How does a small protein grip a surface that mixes exposed strand backbone, hydrophobic side chains and charged groups? Polar atoms that give up water need new partners, while hydrophobic ones need a close-fitting cover. That is the problem an 88-residue minibinder faces on a dinitrogenase iron-molybdenum cofactor biosynthesis domain-containing protein from a Candidatus Woesearchaeota archaeon.

Target sequence: MKIAIAAQGTDKTSKVSERGGRAPYYLIFEDGELIEAFKNPFATGGGGAGFAVPKALAQKGVEKVIGKQFGGNMLRAMEETGIVMAETTEQTVEEALKD

Starting binder: GRIAEVARRLGVAFRPARRSGDVALFNPADARGRRRRYRVSIFVERGEEVLRVDRFNRRGRVVLRFTLRRRRPISLAEVERVLRKAFA

Co-folded model of the target and the binder:
């Protein structure tokens, strides 16, 4: 199963992003191994991140996305793609992976 | 109820936490054989039906929360999809 974690940086020691739809990076893991540090091209742009990010992650085969909070549009878009979303209370990516 | 039916389909043990069957506790093993504690609930909030799955750490705090909301009854297929992915 591929999972993505909304992250402030490119490695496991990075903080989990507070904004799940506007994270600078999505760190994609498969079987506990980091396989891609996806830079979010929609992190600072105008509207549409709530739709574009879920589509991009679904195209990469992501089935689960972990972040601190998700906006309503992103929640809806992810549900349409079949991605399940989870909100973590952990502070770092490596802590969230252990959950 | 829907939670019990999906638990049977997944082959996972559960304990009802309410007589209604709309809250249940699960302790499935993950792929590495580690037991994880979950509370699964279905409830109504602001005119929507909500499926919530909380995973607890050993100190009893929620560390991960999955949520599905619908303005209609949540289907068995939807419950199964969420639980299968949450417990994976």
């Amino acid at each position: 199963m591929k999972i993505a974690i909304a992250a402030q940086g490119t490695d496991k020691t990075s903080k989990v992003s507070e904004r799940g739809g506007r994270a600078p990076y999505y760190l994609i893991f498969e079987d506990g191994e980091l396989i891609e540090a996806f830079k979010n091209p929609f992190a600072t742009g105008g509207g549409g991140a709530g739709f574009a990010v879920p589509k991009a992650l679904a195209q990469k085969g992501v089935e689960k996305v972990i972040g601190k909070q998700f906006g309503g549009n992103m929640l809806r878009a992810m549900e349409e793609t079949g991605i399940v979303m989870a909100e973590t209370t952990e502070q770092t990516v490596e802590e969230a992976l252990k959950d | 109820g829907r939670i019990a039916e999906v638990a049977r389909r997944l082959g996972v043990a559960f304990r009802p936490a309410r007589r209604s069957g709309d809250v249940a506790l699960f302790n499935p093993a993950d792929a590495r054989g580690r037991r994880r504690r979950y509370r699964v609930s279905i409830f109504v909030e602001r005119g929507e039906e909500v499926l919530r799955v909380d995973r607890f750490n050993r100190r009893g705090r929620v560390v991960l929360r999955f949520t599905l909301r619908r303005r209609r009854p949540i289907s068995l297929a939807e419950v199964e999809r969420v639980l299968r992915k949450a417990f994976a």

All structures and outcomes here are computed predictions, untested by experiment.

At the start, the binder's fifth strand pairs with the target backbone at Glu87 and Thr89, and its second helix lies against target Met1, Glu63 and Val84. Each design makes replacements in the parent sequence, meaning the best binder so far.

Suppose R55K/V63A/R65K is introduced. What happens to binding?

Prediction: Binding decreases. Binder Ala63 and Lys65 keep the backbone pairing with target Thr89 and Glu87, and binder Lys55 adds a hydrogen bond to the backbone of target Asp99. These contacts do not explain the decline, and the parent sequence stays.

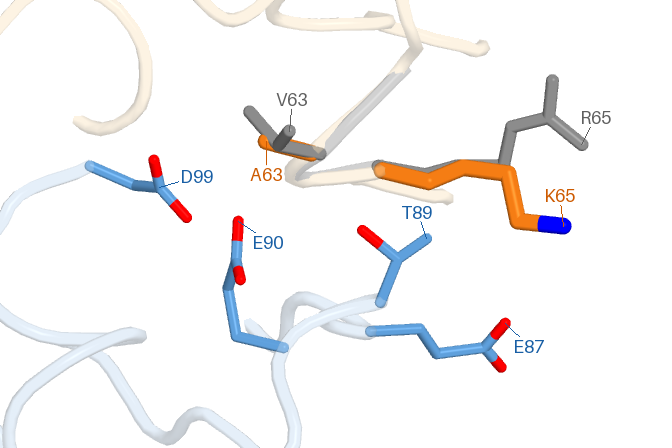
V63A and R65K near target Glu87, Thr89, Glu90 and Asp99, with old side chains gray, new ones orange and target residues blue. Each close-up shows one of several predicted models, with close polar atoms joined by dashes; the description keeps to bonds found in a majority of the models.

What does R55E/R65I do to binding?

Prediction: It weakens binding greatly. Binder Arg55 rests against target Asp99, but glutamate there finds no lasting partner, perhaps because the two acids repel. The binder also sits differently, with its Ile65 touching target Val84 and Ala86 and pairing with Met85 as well as Glu87. Neither replacement is kept.

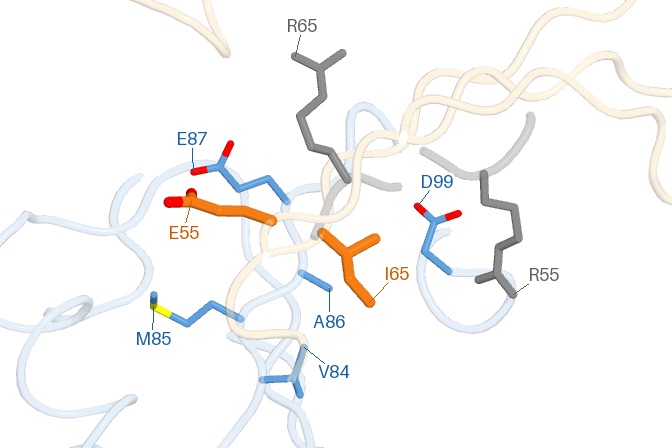
R65I and R55E with target Val84, Met85, Ala86, Glu87 and Asp99.

Would the V63M/R65V design bind more weakly than the parent sequence, or more strongly?

Prediction: Much more weakly, most likely. Both binder positions normally pair with the target strand, and this design has no reliable placement on the target. With no new contacts to read, the cause stays open, and the pair is dropped.

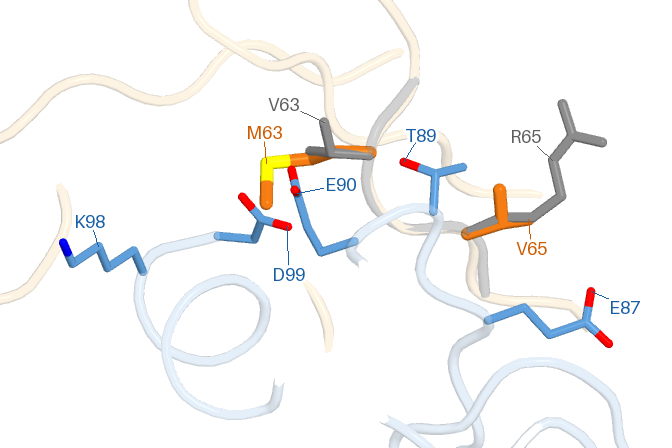
V63M and R65V, overlaid on the parent's pose, with target Glu87, Thr89, Glu90, Lys98 and Asp99.

If F66W is introduced alone, what happens to binding?

Prediction: Binding decreases sharply. Binder Phe66 nestles against target Lys64, Val84 and Ala86, whereas the tryptophan design cannot be positioned with confidence. The larger indole ring may not fit this patch beside the paired strands, so phenylalanine stays.

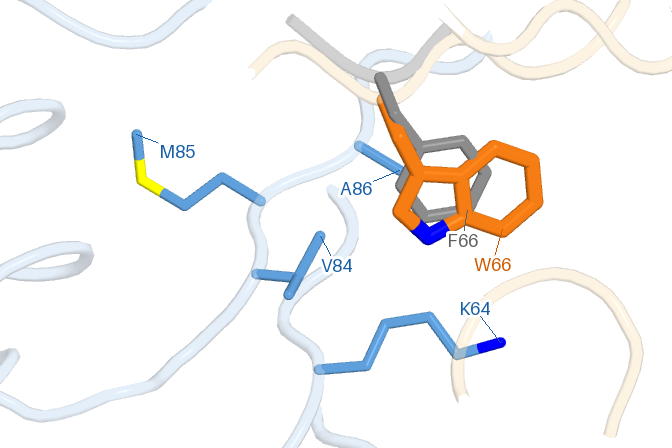
F66W with target Lys64, Val84, Met85 and Ala86.

What does V63P/R65E/L68V do to binding?

Prediction: It weakens binding severely. The parent's contacts with target Thr89, Glu87 and Glu79 give way to an uncertain arrangement. Proline lacks the amide hydrogen used in strand pairing, and binder Glu65 would bring an acid near target Glu87. Either could contribute, as could shortening binder Leu68, and all three are discarded.

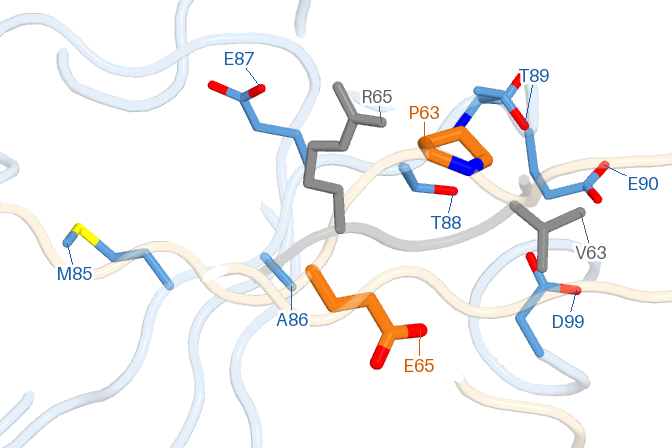
V63P and R65E, overlaid on the parent's pose, with target Met85 through Glu90 and Asp99.

Would F66L/K85G bind more weakly than the parent sequence, or more strongly?

Prediction: Far more weakly, most likely. Binder Leu66 still covers target Val84 and Ala86 but no longer reaches Lys64. Binder Gly85 keeps a backbone hydrogen bond to target Lys64, yet loses lysine's salt bridge to Glu63, bond to Gly82 and packing against Met1 and Val84. Together the smaller residues probably leave this patch poorly covered, and the parent stands.

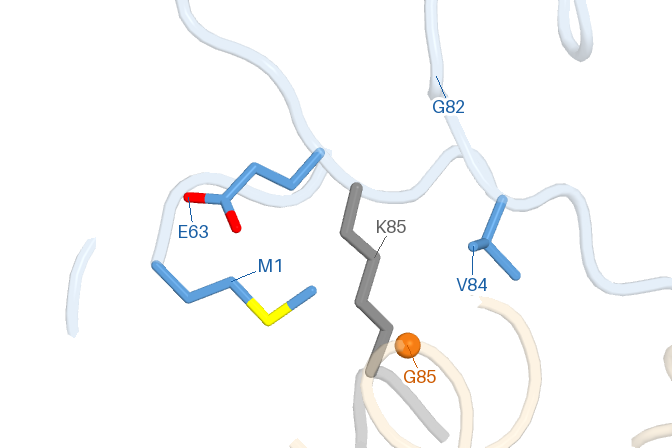
K85G with target Met1, Glu63, Gly82 and Val84.

Suppose A4E/V63T is introduced. What happens to binding?

Prediction: Binding increases. Binder Val63 only leans on target Asp99, while the similarly shaped threonine hydrogen-bonds to it and preserves the pairing with Thr89. Binder Arg34 and Arg36 gain bonds to the backbone of target Lys98 and Asp99, respectively, though binder Val62 loses its bond to target Thr89. Binder Glu4 makes no persistent contact, so the new hydroxyl is the likelier cause, although it is not tested alone. This design becomes the parent sequence.

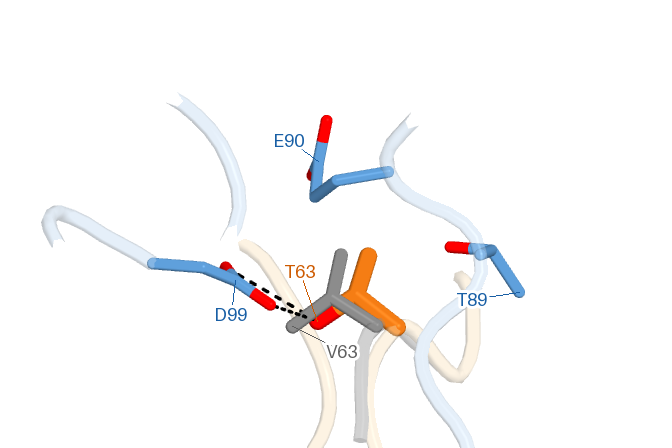
V63T with target Thr89, Glu90 and Asp99.

What does F14Q/N27L/T63V do to binding?

Prediction: It weakens binding greatly. Target Asp99 loses its hydrogen bonds from binder positions 63 and 36, although binder Glu48 gains a salt bridge to target Arg76. This fits a useful role for the hydroxyl, but binder positions 14 and 27, which lie off the interface, could matter through the fold. The parent is retained.

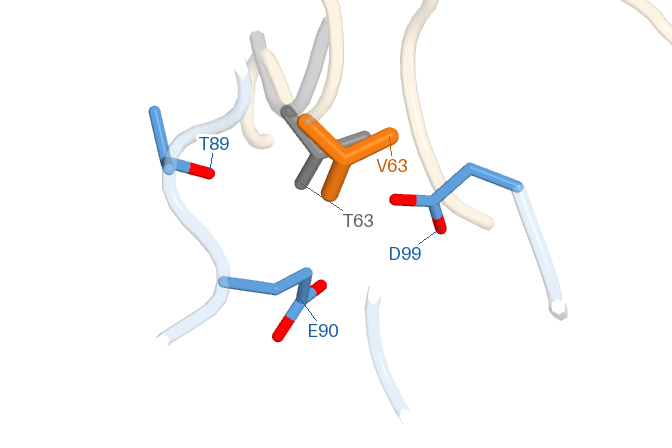
T63V with target Thr89, Glu90 and Asp99.

Would R69I bind more weakly than the parent sequence, or more strongly?

Prediction: More strongly, most likely. Binder Arg69 has no stable partner, whereas isoleucine packs against Leu75 in a target helix. Binder Thr67 also meets that leucine, and binder Glu48 forms a salt bridge with target Arg76. A hydrophobic, strand-favoring side chain appears to extend the interface toward this helix. R69I is carried forward.

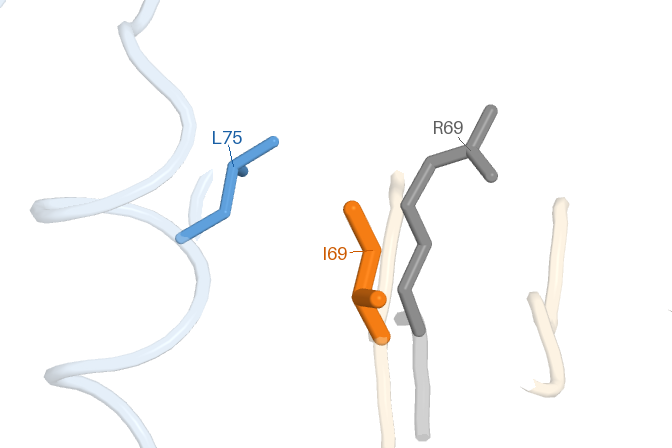
R69I with target Leu75.

If R34Q/R36K is introduced, what happens to binding?

Prediction: Binding decreases. The two binder arginines donate hydrogen bonds to the backbone of target Lys98 and Asp99. Glutamine loses its hold and lysine only grazes Asp99, suggesting that arginine's reach and broad guanidinium group suit this end of the target chain. Both arginines stay.

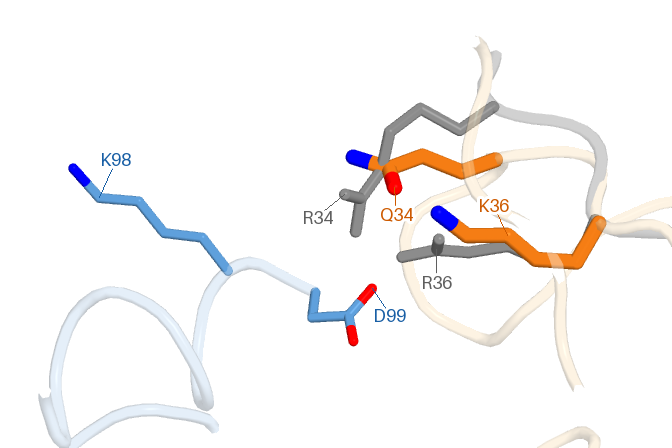
R36K and R34Q with target Lys98 and Asp99.

What does R36E/T63V/K85R do to binding?

Prediction: It weakens binding substantially. Target Asp99 loses hydrogen bonds from binder positions 36 and 63, along with the salt bridge that binder Arg55 makes in the current parent. Binder Arg85 gains a salt bridge to target Glu63, and new backbone bonds form along the strand, but these apparently cannot compensate. The design is set aside.

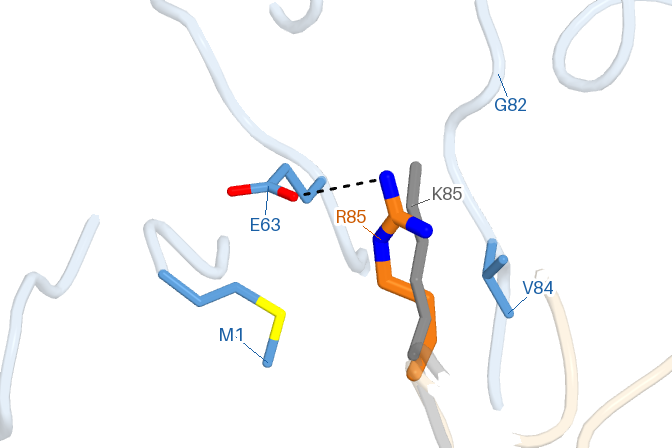
K85R with target Met1, Glu63, Gly82 and Val84.

Would S20P/R58A/K85V bind more weakly than the parent sequence, or more strongly?

Prediction: More strongly, most likely. Binder Val85 trades lysine's hydrogen bonds with target Lys64 and Gly82 for packing against Met1 and Lys64, while still touching Val84. A compact hydrophobic group plausibly suits these side chains, including the hydrocarbon stem of Lys64. Elsewhere, binder Ile69 gains a backbone bond to target Leu75 and packs against Arg76, whose backbone now bonds to binder Arg70.

The binder loop residues Pro20 and Ala58 have no steady contact with the target but may influence the fold, so the credit belongs to the set. All three enter the parent sequence.

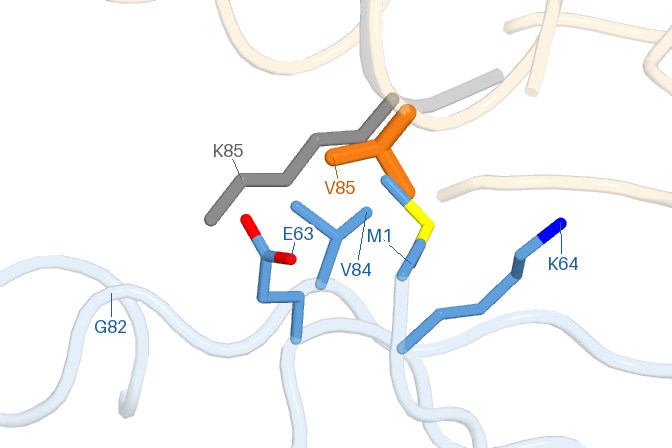
K85V with target Met1, Glu63, Lys64, Gly82 and Val84.

Suppose R36V/T63Y/E78Y is introduced. What happens to binding?

Prediction: Binding decreases steeply. Binder Val36 loses touch with target Asp99, and binder Tyr63 lies against that acid without threonine's hydrogen bond, so a hydroxyl probably helps only at a suitable distance. Bonds from binder Arg55, Ile69 and Arg70 to the target backbone also disappear. Binder position 78 touches target Met78 with either side chain. The parent is unchanged.

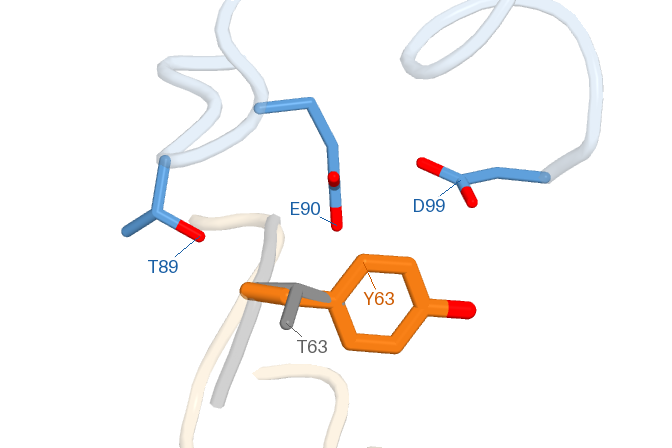
T63Y with target Thr89, Glu90 and Asp99.

What does R34A/E48H do to binding?

Prediction: It weakens binding. Binder Ala34 cannot make arginine's bonds to the backbone of target Lys98 and Asp99, and binder His48 merely brushes target Arg76 where glutamate forms a salt bridge. Binder Ile69 and Arg70 also lose contacts with the target helix. A new salt bridge from binder Arg36 to target Asp99 seems insufficient, and neither replacement is adopted.

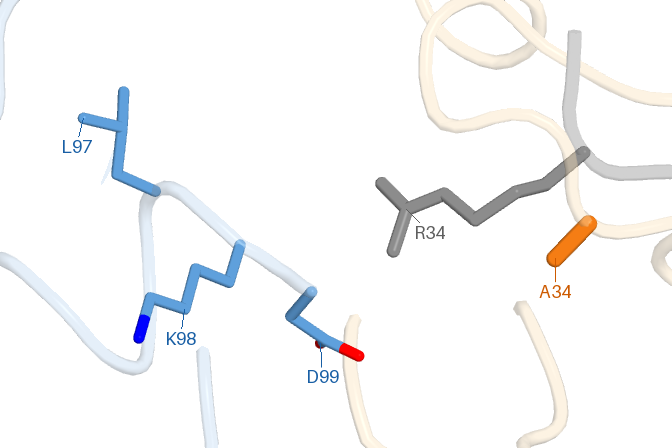
R34A with target Leu97, Lys98 and Asp99.

Would A24V/T63V/V85K bind more weakly than the parent sequence, or more strongly?

Prediction: Much more weakly, most likely. Binder Val63 again lacks the hydrogen bond to target Asp99. Binder Lys85 recovers its bonds to target Lys64 and Gly82, but contacts with target Leu75, Arg76 and Met78 are lost, and binder Arg55 comes close to the like charge of target Lys64. Binder Val24 stays off the interface. The effects cannot be separated, and the parent is kept.

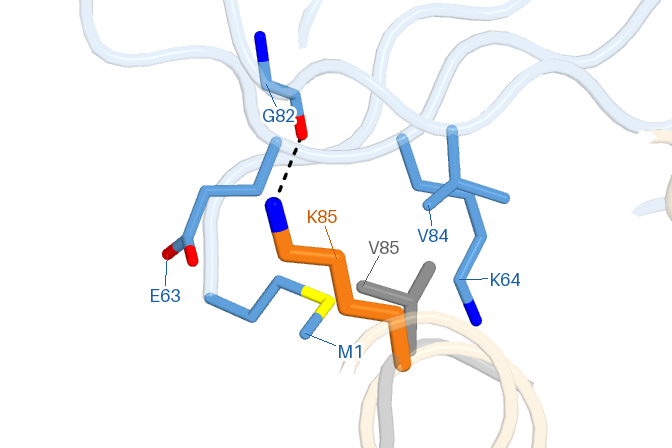
V85K with target Met1, Glu63, Lys64, Gly82 and Val84.

If R81K is introduced, what happens to binding?

Prediction: Binding stays about the same. Like arginine, binder Lys81 donates a hydrogen bond to the backbone of target Gly82, while its packing shifts from Met78 and Gly82 to Val84. Either long, positive side chain seems to serve, and the parent keeps Arg81.

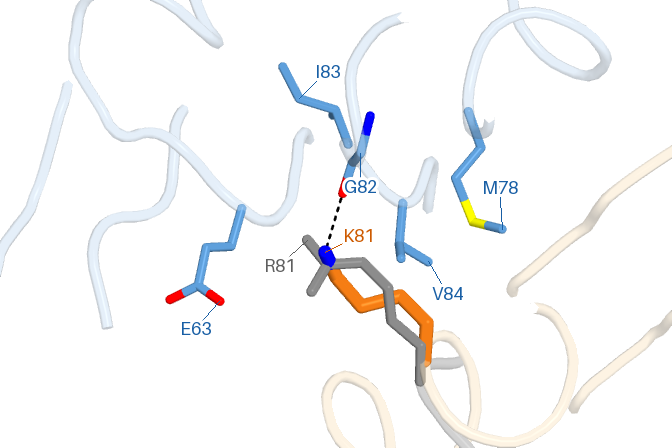
R81K with target Glu63, Met78, Gly82, Ile83 and Val84.

The best design overall carries A4E/S20P/R58A/V63T/R69I/K85V. It has a confidently modelled interface and is predicted to bind far better than the starting binder.

Final sequence: GRIEEVARRLGVAFRPARRPGDVALFNPADARGRRRRYRVSIFVERGEEVLRVDRFNARGRVTLRFTLIRRRPISLAEVERVLRVAFA

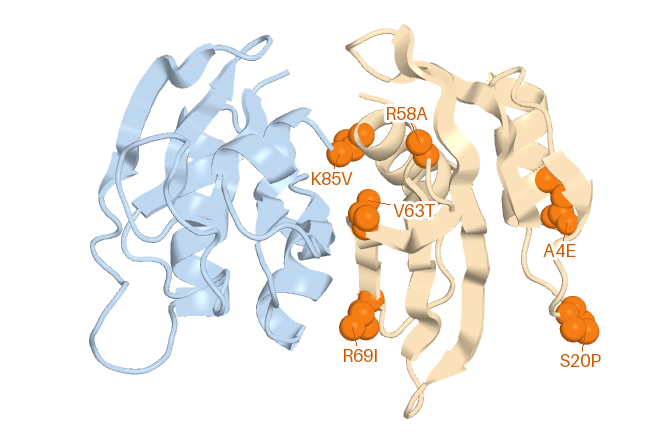
The whole final complex, with the target pale blue, the binder pale orange and side chains that differ from the start as orange spheres.

For this target, the predictions favor a binder strand whose positions 63, 65 and 67 pair with the backbone of target Thr89, Glu87 and Met85. Around that pairing they favor closely sized hydrophobic side chains: binder Phe66 on target Lys64, Val84 and Ala86, and binder Ile69 on target Leu75, each supported by a single replacement. Binder Val85, against target Met1, Lys64 and Val84, is supported only in combination.

At the polar edges, they favor a short hydrogen-bond donor, binder Thr63, facing target Asp99, with binder Arg34, Arg36 and Arg55 gathered around the same chain end. Binder Glu48 complements target Arg76, and binder Arg70 and Arg72 complement target Glu79. These preferences rest on grouped replacements or on modelled contacts alone, while a direct comparison suggests that binder position 81 accepts arginine or lysine.

The predictions disfavor tryptophan at binder position 66. With less certainty about individual causes, they also disfavor proline within the paired strand, shrinking positions 66 and 85 together, and either removing hydrogen-bond donors or adding acids around target Asp99.